The target was a DUF1508 domain-containing protein from Bacteroidota, and the binder was a nanobody of 125 residues. Both chains were numbered sequentially as shown. Structures and outcomes alike were computed, not measured: each change in binding reflected how a structure prediction model scored the interface of that variant.

Target sequence: MKKPTYTIIEHEDGFNLRLLNENDELILGSTNYTTFKECEKFLATLKVHMCFQTNFCRTKNAKGKFGFEIRTCWDDLIAISNQYETRNEREEAMLEAFDSNKKAVFIYGKHPIQKPISLMHCA
Starting design: EVQLQASGGGFVQPGGSLRLSCAASGYTFSRYSIGWFRQAPGKEREFVSAINGGSGGGTYYADSVKGRFTISRDNSKNTVYLQMNSLRAEDTATYYCAPFFPFFLEYGLDLEDYWGQGTQVTVSS

This is the structural model for those sequences.
């Protein structure tokens, strides 16, 4: 059976982490990190915080889409969810995130590095 | 809690230069990738440039600004800068800074709630 995954995607100048469900759909993701080691340390931190439902913060954006965030006890934003059309979809995604955190397997480079359409690599 | 404030906009003639600043309040600024975005009247908000946090400081630029804009950061001042050179009328927009989450661009997600007030840049002859 397919399991949810914590996936680190490498791109030319950085690394970011995503939690994907069993259908490879985005649940949540991280900011960009310059090194794999920083991203890996972040994964360990994220998994610990996601053990506590009080760290899941519900959101509704200016366009009326529903989502959630994972925040530390100092209110630092550490991960942001996908965006959902309804409250029910958001609530289901929060439960899926909580359960997926317990089951997820780690994958590095499962998906090829993709250039975002609007990003250029220089430096 | 990170609070980001963009500043440094103004009126400038084509070919001119401006430097924008994105200043943070809060203590975790050095960990965040910071991105610049812009929105012109009647257009969708678009990515301009980003700089990674942590050690390395990798930089990214949209094709439309490559070679003309330079992003940098000074963690001792909790500030990211966008140096804009060779400005064109097409660069006229409100410019915003925010914590940068590259997967938002990939999945088409809206970053609006993570931006502060923007700073207006007007390029006109």
């Amino acid at each position: 059976m397919k399991k949810p995954t914590y996936t680190i995607i490498e791109h030319e100048d950085g690394f970011n982490l995503r939690l994907l469900n069993e259908n490879d759909e985005l649940i949540l993701g991280s900011t960009n990190y310059t090194t794999f080691k920083e991203c890996e340390k972040f994964l360990a931190t994220l998994k610990v915080h996601m053990c506590f439902q009080t760290n899941f913060c519900r959101t509704k954006n200016a366009k009326g889409k529903f989502g959630f965030e994972i925040r530390t006890c100092w209110d630092d934003l550490i991960a942001i969810s996908n965006q959902y059309e309804t409250r029910n979809e958001r609530e289901e995604a929060m439960l899926e995130a909580f359960d997926s955190n317990k089951k997820a397997v780690f994958i590095y480079g499962k998906h090829p590095i993709q250039k975002p359409i609007s990003l250029m690599h220089c430096a | 809690e990170v609070q980001l404030q963009a500043s440094g906009g103004g009126f400038v003639q084509p070919g001119g230069s401006l430097r924008l600043s994105c200043a943070a309040s809060g203590y975790t600024f050095s960990r965040y990738s910071i991105g610049w975005f812009r929105q012109a009247p009647g257009k969708e908000r678009e990515f301009v440039s980003a700089i990674n946090g942590g050690s390395g400081g990798g930089t990214y630029y949209a094709d439309s600004v490559k070679g003309r804009f330079t992003i940098s950061r000074d963690n001792s001042k909790n500030t990211v800068y966008l140096q804009m050179n060779s400005l064109r009328a097409e660069d006229t927009a409100t410019y915003y800074c925010a914590p940068f989450f590259p997967f938002f661009l990939e999945y088409g997600l809206d970053l609006e709630d993570y931006w502060g007030q923007g700073t207006q840049v007007t390029v006109s002859s």

In the starting model, the long CDR3 loop supplied most of the interface. Binder Phe101, Phe103 and Phe104 packed around target Ile80, and Tyr114 packed on Leu77 and Ile80 while hydrogen-bonding to Glu69. Two acidic residues faced basic partners: Glu106 paired with target Arg18, and Asp110 with Lys63. CDR1 and CDR2 covered the neighboring edge, where Ser33 and Asn52 met target Asn32, and Asn52 also reached Asp13. This design was the first parent sequence.

**Variant 1: Tyr32 to Leu, Ser33 to Asp, Thr59 to Arg**

With Tyr32 to Leu, Ser33 to Asp and Thr59 to Arg in place, binding to the target was predicted to be much weaker than for the parent sequence. Tyr32 and Ser33 had hydrogen-bonded to the backbone of target Leu77 and Asn32, respectively; Thr59 had no steady contact. The model could not place the variant reliably, so its new contacts were unknown. The negative charge added at position 33 may have contributed. The parent sequence was retained.

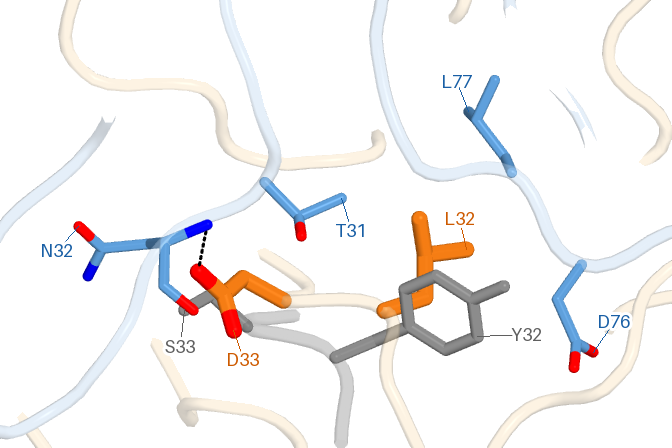
Close-up of Ser33 to Asp and Tyr32 to Leu near target Thr31, Asn32, Asp76 and Leu77, with old side chains gray, new ones orange and target residues blue. Only one of the repeated predictions is pictured each time, with dashes for its possible hydrogen bonds; the description keeps to bonds found in a majority of the models.

**Variant 2: Phe101 to Trp, Phe103 to Tyr**

The variant with Phe101 to Trp and Phe103 to Tyr was expected to bind the target much less tightly than the parent sequence, which stayed in use. Phe101 had packed on target Ser30, Thr31, Leu77 and Ile80, and Phe103 on Arg18, Leu26, Gly29, Ser30 and Ile80. No dependable placement emerged for the replacements. Both kept an aromatic ring, but the larger Trp or the added Tyr hydroxyl possibly suited these surroundings poorly.

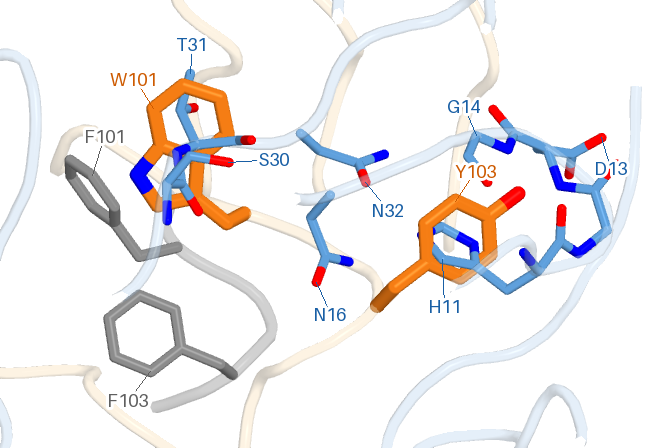
Close-up of Phe103 to Tyr and Phe101 to Trp, laid onto the earlier pose, near target residues including Asn16, Ser30, Thr31 and Asn32.

**Variant 3: Gly53 to Leu, Leu105 to Phe, Glu106 to Asp**

Once Gly53 to Leu, Leu105 to Phe and Glu106 to Asp were adopted, the binder was predicted to bind the target much more loosely, and the parent sequence stood. Gly53 had made a backbone hydrogen bond to target Thr34, Leu105 had packed on Leu119, and Glu106 had formed a salt bridge with Arg18. The new arrangement was too uncertain to read. Asp keeps the charge of Glu but is shorter, which perhaps weakened the pairing with Arg18.

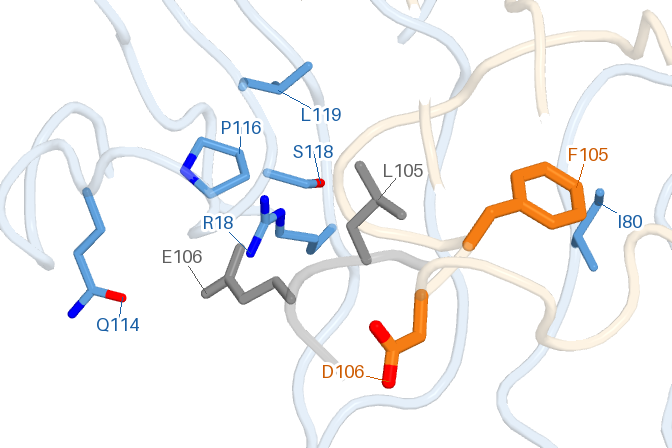
Close-up of Glu106 to Asp and Leu105 to Phe, laid onto the earlier pose, near target residues including Arg18, Ile80 and Leu119.

**Variant 4: Leu105 to Trp, Glu106 to Asp, Tyr114 to Thr**

With Leu105 to Trp, Glu106 to Asp and Tyr114 to Thr in place, predicted binding was much weaker than for the parent sequence, which was kept. Tyr114 had hydrogen-bonded to target Glu69 and packed on Glu69, Leu77 and Ile80; Leu105 had touched Leu119, and Glu106 had paired with Arg18. The model settled on no trustworthy pose. Thr, small and without a ring, probably could not fill the place of Tyr114, though the three changes were not separated.

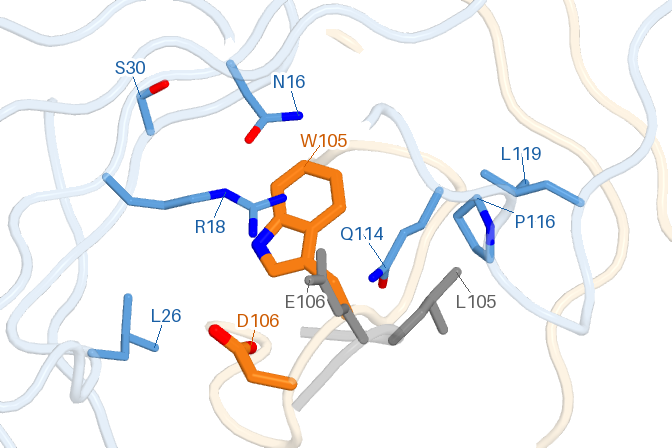
Close-up of Leu105 to Trp and Glu106 to Asp, laid onto the earlier pose, near target residues including Arg18, Leu26 and Leu119.

**Variant 5: Arg31 to His, Asn52 to Lys, Thr59 to Leu**

The variant with Arg31 to His, Asn52 to Lys and Thr59 to Leu was expected to bind the target much less tightly than the parent sequence, which remained the reference. The side chain of Asn52 had hydrogen-bonded to target Asn32 and to the backbone of Asp13. Arg31 had made only slight contact with target Thr31, and Thr59 none that was steady. The replacements could not be positioned with confidence. Long, charged Lys was possibly a poor substitute for compact, neutral Asn.

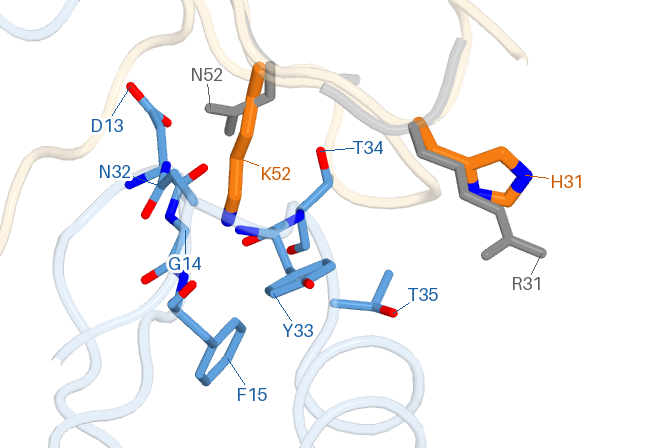
Close-up of Asn52 to Lys and Arg31 to His, laid onto the earlier pose, near target residues including Asp13, Asn32, Tyr33 and Thr34.

**Variant 6: Gly57 to Val, Phe101 to Tyr, Leu105 to Pro**

Once Gly57 to Val, Phe101 to Tyr and Leu105 to Pro were adopted, the binder was predicted to hold the target much more loosely, so the parent sequence did not change. Phe101 had packed on target Ser30, Thr31, Leu77 and Ile80, and Leu105 on Leu119, while Gly57 had only grazed Thr34. Again the model gave no reliable contacts. The polar hydroxyl of Tyr101 may have fitted poorly beside Leu77 and Ile80, but the other changes could equally have mattered.

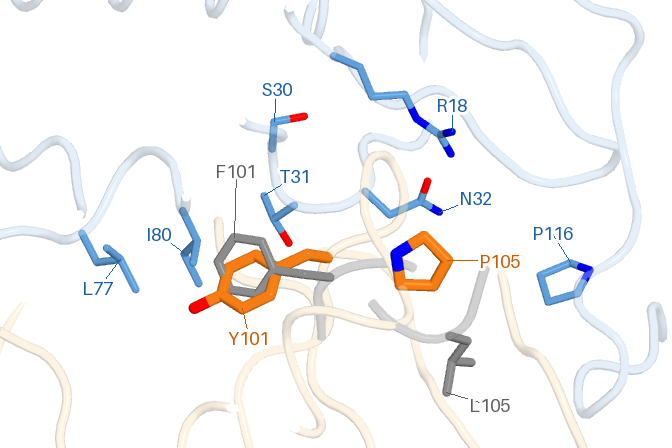
Close-up of Phe101 to Tyr and Leu105 to Pro, laid onto the earlier pose, near target residues including Thr31, Leu77 and Ile80.

**Variant 7: Ser33 to Gly**

With Ser33 to Gly in place, binding to the target was predicted to be much weaker than for the parent sequence, which was retained. This change stood alone, so the outcome belonged to it. The Ser33 side chain had hydrogen-bonded to the backbone of target Asn32; Gly has no side chain to offer any contact there, which probably explains the loss. The variant's own pose was unreliable.

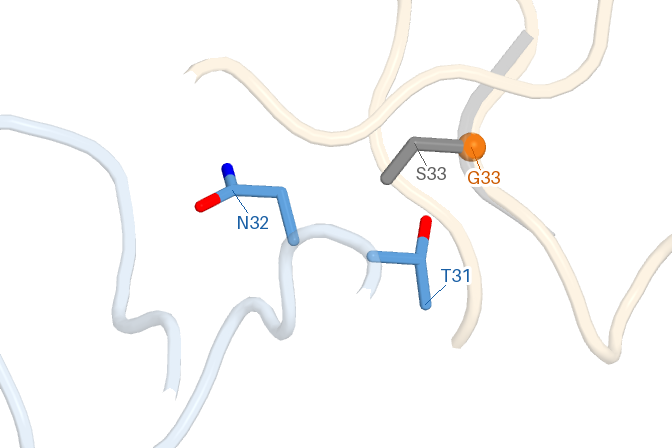
Close-up of Ser33 to Gly, laid onto the earlier pose, near target Thr31 and Asn32.

**Variant 8: Gly54 to Arg, Tyr107 to Leu, Tyr114 to Gly**

The variant with Gly54 to Arg, Tyr107 to Leu and Tyr114 to Gly was expected to bind the target much less tightly than the parent sequence, which was carried on. Tyr107 had packed on target Leu26, Tyr114 had engaged Glu69, Leu77 and Ile80, and Gly54 had lain near Glu38 with little contact. The new contacts could not be determined. Removing the whole Tyr114 side chain was a likely cost, although the changes were tested only together.

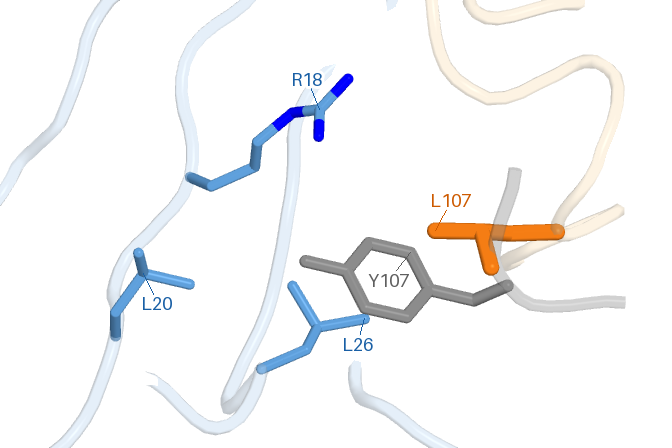
Close-up of Tyr107 to Leu, laid onto the earlier pose, near target Arg18, Leu20 and Leu26.

**Variant 9: Tyr27 to Thr, Tyr32 to Phe, Glu106 to Phe**

Once Tyr27 to Thr, Tyr32 to Phe and Glu106 to Phe were adopted, the binder was predicted to bind much more loosely, and the parent sequence was left as it was. Glu106 had formed a salt bridge with target Arg18, Tyr32 had hydrogen-bonded to the backbone of Leu77, and Tyr27 had made slight contact with Trp74 and Asp76. No clear pose replaced these. Phe106 carries no charge to answer Arg18, a plausible part of the loss.

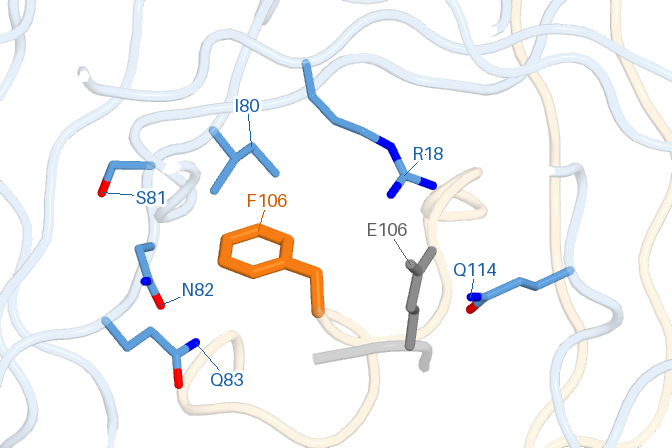
Close-up of Glu106 to Phe, laid onto the earlier pose, near target residues including Arg18, Ile80 and Gln83.

**Variant 10: Thr28 to Ser, Ser33 to Leu**

With Thr28 to Ser and Ser33 to Leu in place, predicted binding was much weaker than for the parent sequence, which was kept. Thr28 had packed on target Asp76, and Ser33 had hydrogen-bonded to the backbone of Asn32. The model was unsure where the altered loop belonged. Leu is much larger than Ser and perhaps too bulky for this spot against Asn32.

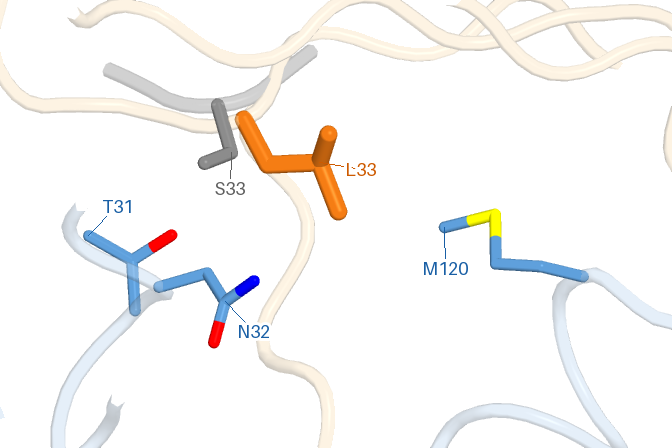
Close-up of Ser33 to Leu near target Thr31, Asn32 and Met120.

**Variant 11: Ser55 to His, Tyr107 to Ser, Tyr114 to Phe**

The variant with Ser55 to His, Tyr107 to Ser and Tyr114 to Phe was expected to bind the target much less tightly than the parent sequence, which held its place. Ser55 had made a backbone hydrogen bond to target Glu38, Tyr107 had packed on Leu26, and Tyr114 had combined packing with a hydrogen bond to Glu69. The resulting contacts were unresolved. Phe114 keeps the ring but lacks the hydroxyl, so losing the bond to Glu69 may have contributed.

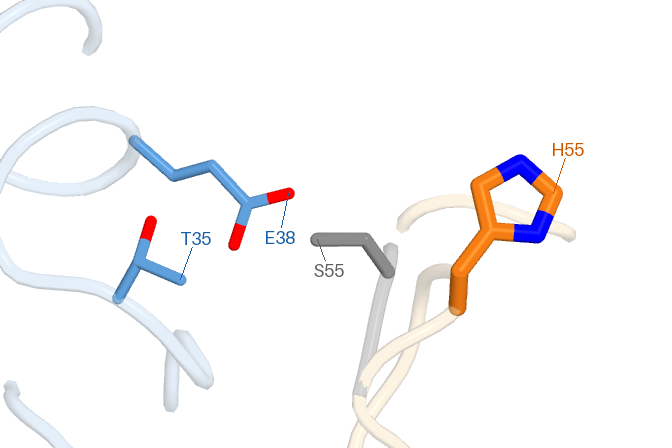
Close-up of Ser55 to His, laid onto the earlier pose, near target Thr35 and Glu38.

**Variant 12: Ser33 to Asp, Gly56 to Ser, Phe101 to Leu**

Once Ser33 to Asp, Gly56 to Ser and Phe101 to Leu were adopted, the binder was predicted to bind the target much more loosely, so the parent sequence persisted. Ser33 had bonded to the backbone of target Asn32, Phe101 had packed on Ser30, Thr31, Leu77 and Ile80, and Gly56 had only skimmed Thr34. The model offered no firm replacement for these contacts. Leu101 is nonpolar but lacks the aromatic ring, one possible reason among the three changes.

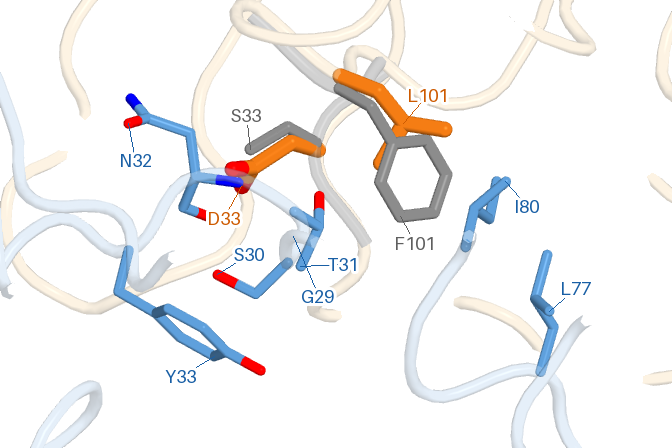
Close-up of Phe101 to Leu and Ser33 to Asp, laid onto the earlier pose, near target residues including Thr31, Asn32, Leu77 and Ile80.

**Variant 13: Tyr32 to Ile, Leu105 to Trp**

With Tyr32 to Ile and Leu105 to Trp in place, binding to the target was predicted to be stronger than for the parent sequence, and both changes were carried forward. Tyr32 had hydrogen-bonded to the backbone of target Leu77; Ile32 instead packed on Thr31 and Leu77. Leu105 had packed on Leu119, whereas Trp105 made no steady contact. Binder Pro102 gained packing on Asn16, while Asn52 lost its hydrogen bond to Asn32. Nonpolar contact between Ile32 and Leu77 may have helped, but the two changes were not isolated.

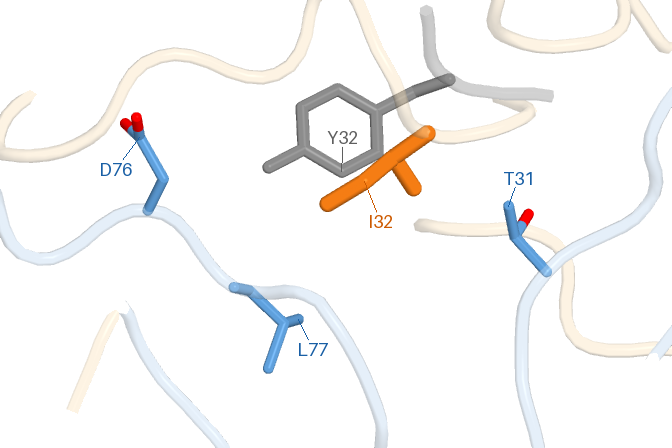
Close-up of Tyr32 to Ile near target Thr31, Asp76 and Leu77.

**Variant 14: Ser33 to Ala**

The variant with Ser33 to Ala was expected to bind the target more tightly than the parent sequence, and Ala33 was carried forward. In the new parent, the Ser33 side chain had hydrogen-bonded to target Thr31 and to the backbone of Asn32. Ala33 gave up both bonds, kept the backbone hydrogen bond to Thr31 and packed on Asn32. Binder Asn52 regained hydrogen bonds to Asn32 and the backbone of Asp13, while Tyr60 and Pro102 lost some packing. A small, nonpolar side chain apparently suited this spot.

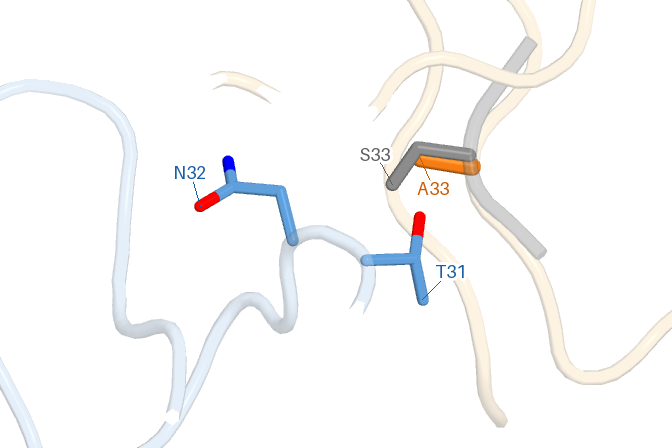
Close-up of Ser33 to Ala near target Thr31 and Asn32.

**Variant 15: Gly56 to Asn, Phe104 to Leu**

Once Gly56 to Asn and Phe104 to Leu were adopted, the binder was predicted to bind the target more loosely, and the parent sequence was retained. Gly56 had made a backbone hydrogen bond to target Glu38, which Asn56 did not keep. Phe104 had packed on Ile80; Leu104 made only a faint contact with Lys41. The whole pose shifted, and Arg31 and Asp113 also lost contacts. Leu, smaller and without a ring, may have held Ile80 less well.

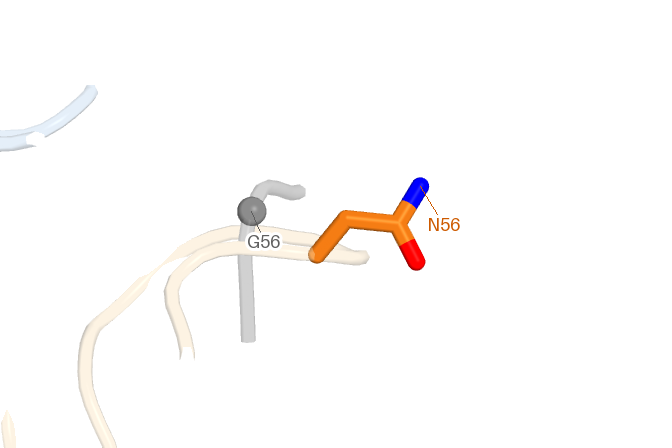
Close-up of Gly56 to Asn, with the old binder laid onto the new pose and no target residue close enough to be drawn.

**Variant 16: Asn52 to Gly, Phe104 to Met**

With Asn52 to Gly and Phe104 to Met in place, predicted binding was much weaker than for the parent sequence, which was kept. The Asn52 side chain had hydrogen-bonded to target Asn32, Thr34 and the backbone of Asp13, and had packed on Asn32 and Tyr33. Phe104 had packed on Ile80. The variant's pose was too doubtful to interpret, but Gly52 has no side chain with which to replace those bonds, a probable contributor.

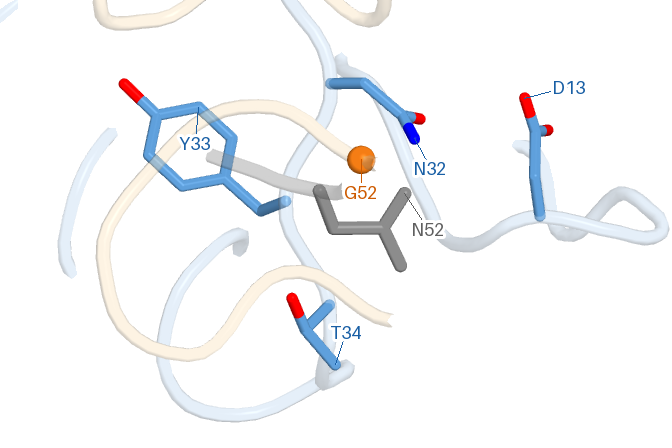
Close-up of Asn52 to Gly near target Asp13, Asn32, Tyr33 and Thr34.

**Variant 17: Arg31 to Thr, Gly53 to Pro, Phe100 to Tyr**

The variant with Arg31 to Thr, Gly53 to Pro and Phe100 to Tyr was expected to bind the target more tightly than the parent sequence, and all three changes were carried forward. Tyr100 kept the backbone hydrogen bond to target Thr31 and added a hydrogen bond to, and packing on, Asp13. Pro53 exchanged a backbone hydrogen bond with Asn32 for packing on Tyr33. Thr31 of the binder lost Arg31's backbone bond to Tyr33, and Ser55 and Gly56 lost their bonds to Glu38. The polar hydroxyl of Tyr100 beside Asp13 may have helped, but no change was tested alone.

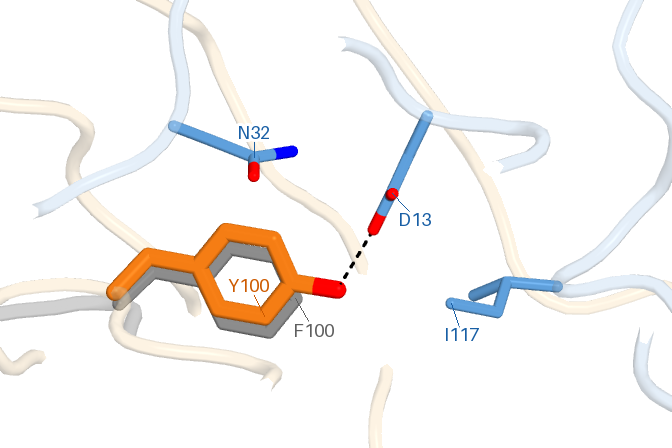
Close-up of Phe100 to Tyr near target Asp13, Asn32 and Ile117.

**Variant 18: Phe103 to Leu, Leu111 to Met**

Once Phe103 to Leu and Leu111 to Met were adopted, the binder was predicted to bind the target about as well as before, and the parent sequence was retained. Leu103 still packed on target Leu26 and Gly29 and gained Ile80, but lost Arg18 and Ser30. Met111 made no steady contact, where Leu111 had made a slight one with Ile80. Pro102 gained packing, while Asp110 lost its salt bridge with Lys63. Nonpolar Leu seemingly served almost as well as Phe here.

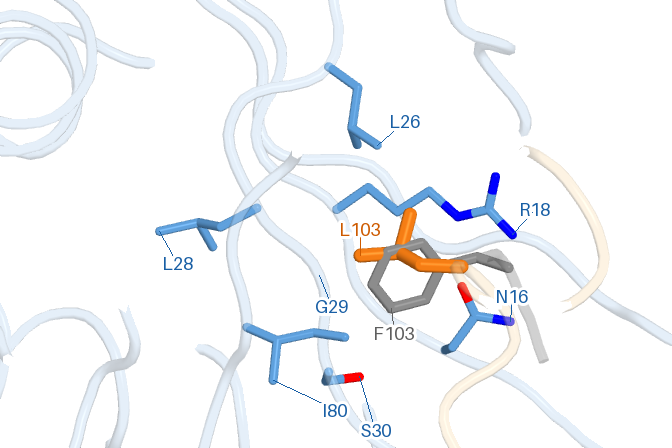
Close-up of Phe103 to Leu near target residues including Arg18, Leu26, Gly29 and Ile80.

**What the target favors**

The overall best was the parent sequence left after Variant 17, with Thr31, Ile32, Ala33, Pro53, Tyr100 and Trp105. It was predicted to bind much more tightly than the starting design, though its modelled interface was only moderately confident.

Final design: EVQLQASGGGFVQPGGSLRLSCAASGYTFSTIAIGWFRQAPGKEREFVSAINPGSGGGTYYADSVKGRFTISRDNSKNTVYLQMNSLRAEDTATYYCAPYFPFFWEYGLDLEDYWGQGTQVTVSS

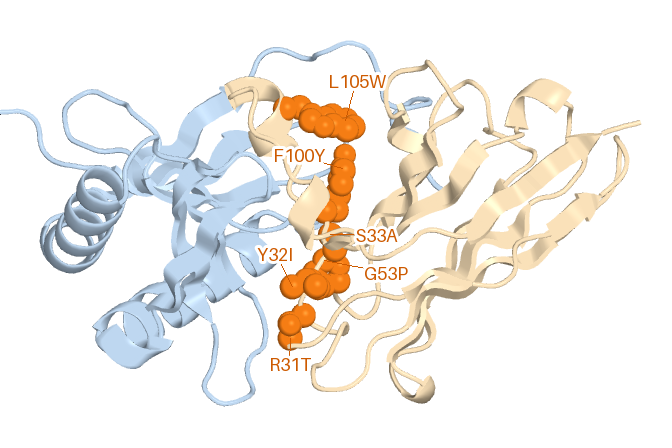
The whole final complex, with the target pale blue, the binder pale orange and the side chains that differ from the start shown as orange spheres.

The predictions favored a CDR3 that sets nonpolar and aromatic side chains against target Leu26, Leu77 and Ile80. Phe101 and Tyr114 were best left alone: every set of changes that included either was predicted to bind much worse, though neither was tested singly. Phe104 also looked worth keeping, with the same doubt, while position 103 appeared to accept Leu. Glu106 faced Arg18, and both the shorter Asp and the uncharged Phe appeared only in much weaker variants.

On the CDR1 and CDR2 side, position 33 called for a small side chain. Ala was favored, Gly alone was strongly disfavored, and Leu and Asp appeared only in weaker combinations. Asn52 was best kept for its polar contacts with Asp13, Asn32 and Thr34. Ile32, Pro53 and Tyr100 came with predicted gains, but always in company, so their separate worth remains open. Trp105 had no steady contact to explain a benefit. The predictions therefore advise keeping the aromatic anchors and the acidic partner for Arg18, and avoiding bulk or charge at position 33 and the loss of the Asn52 side chain.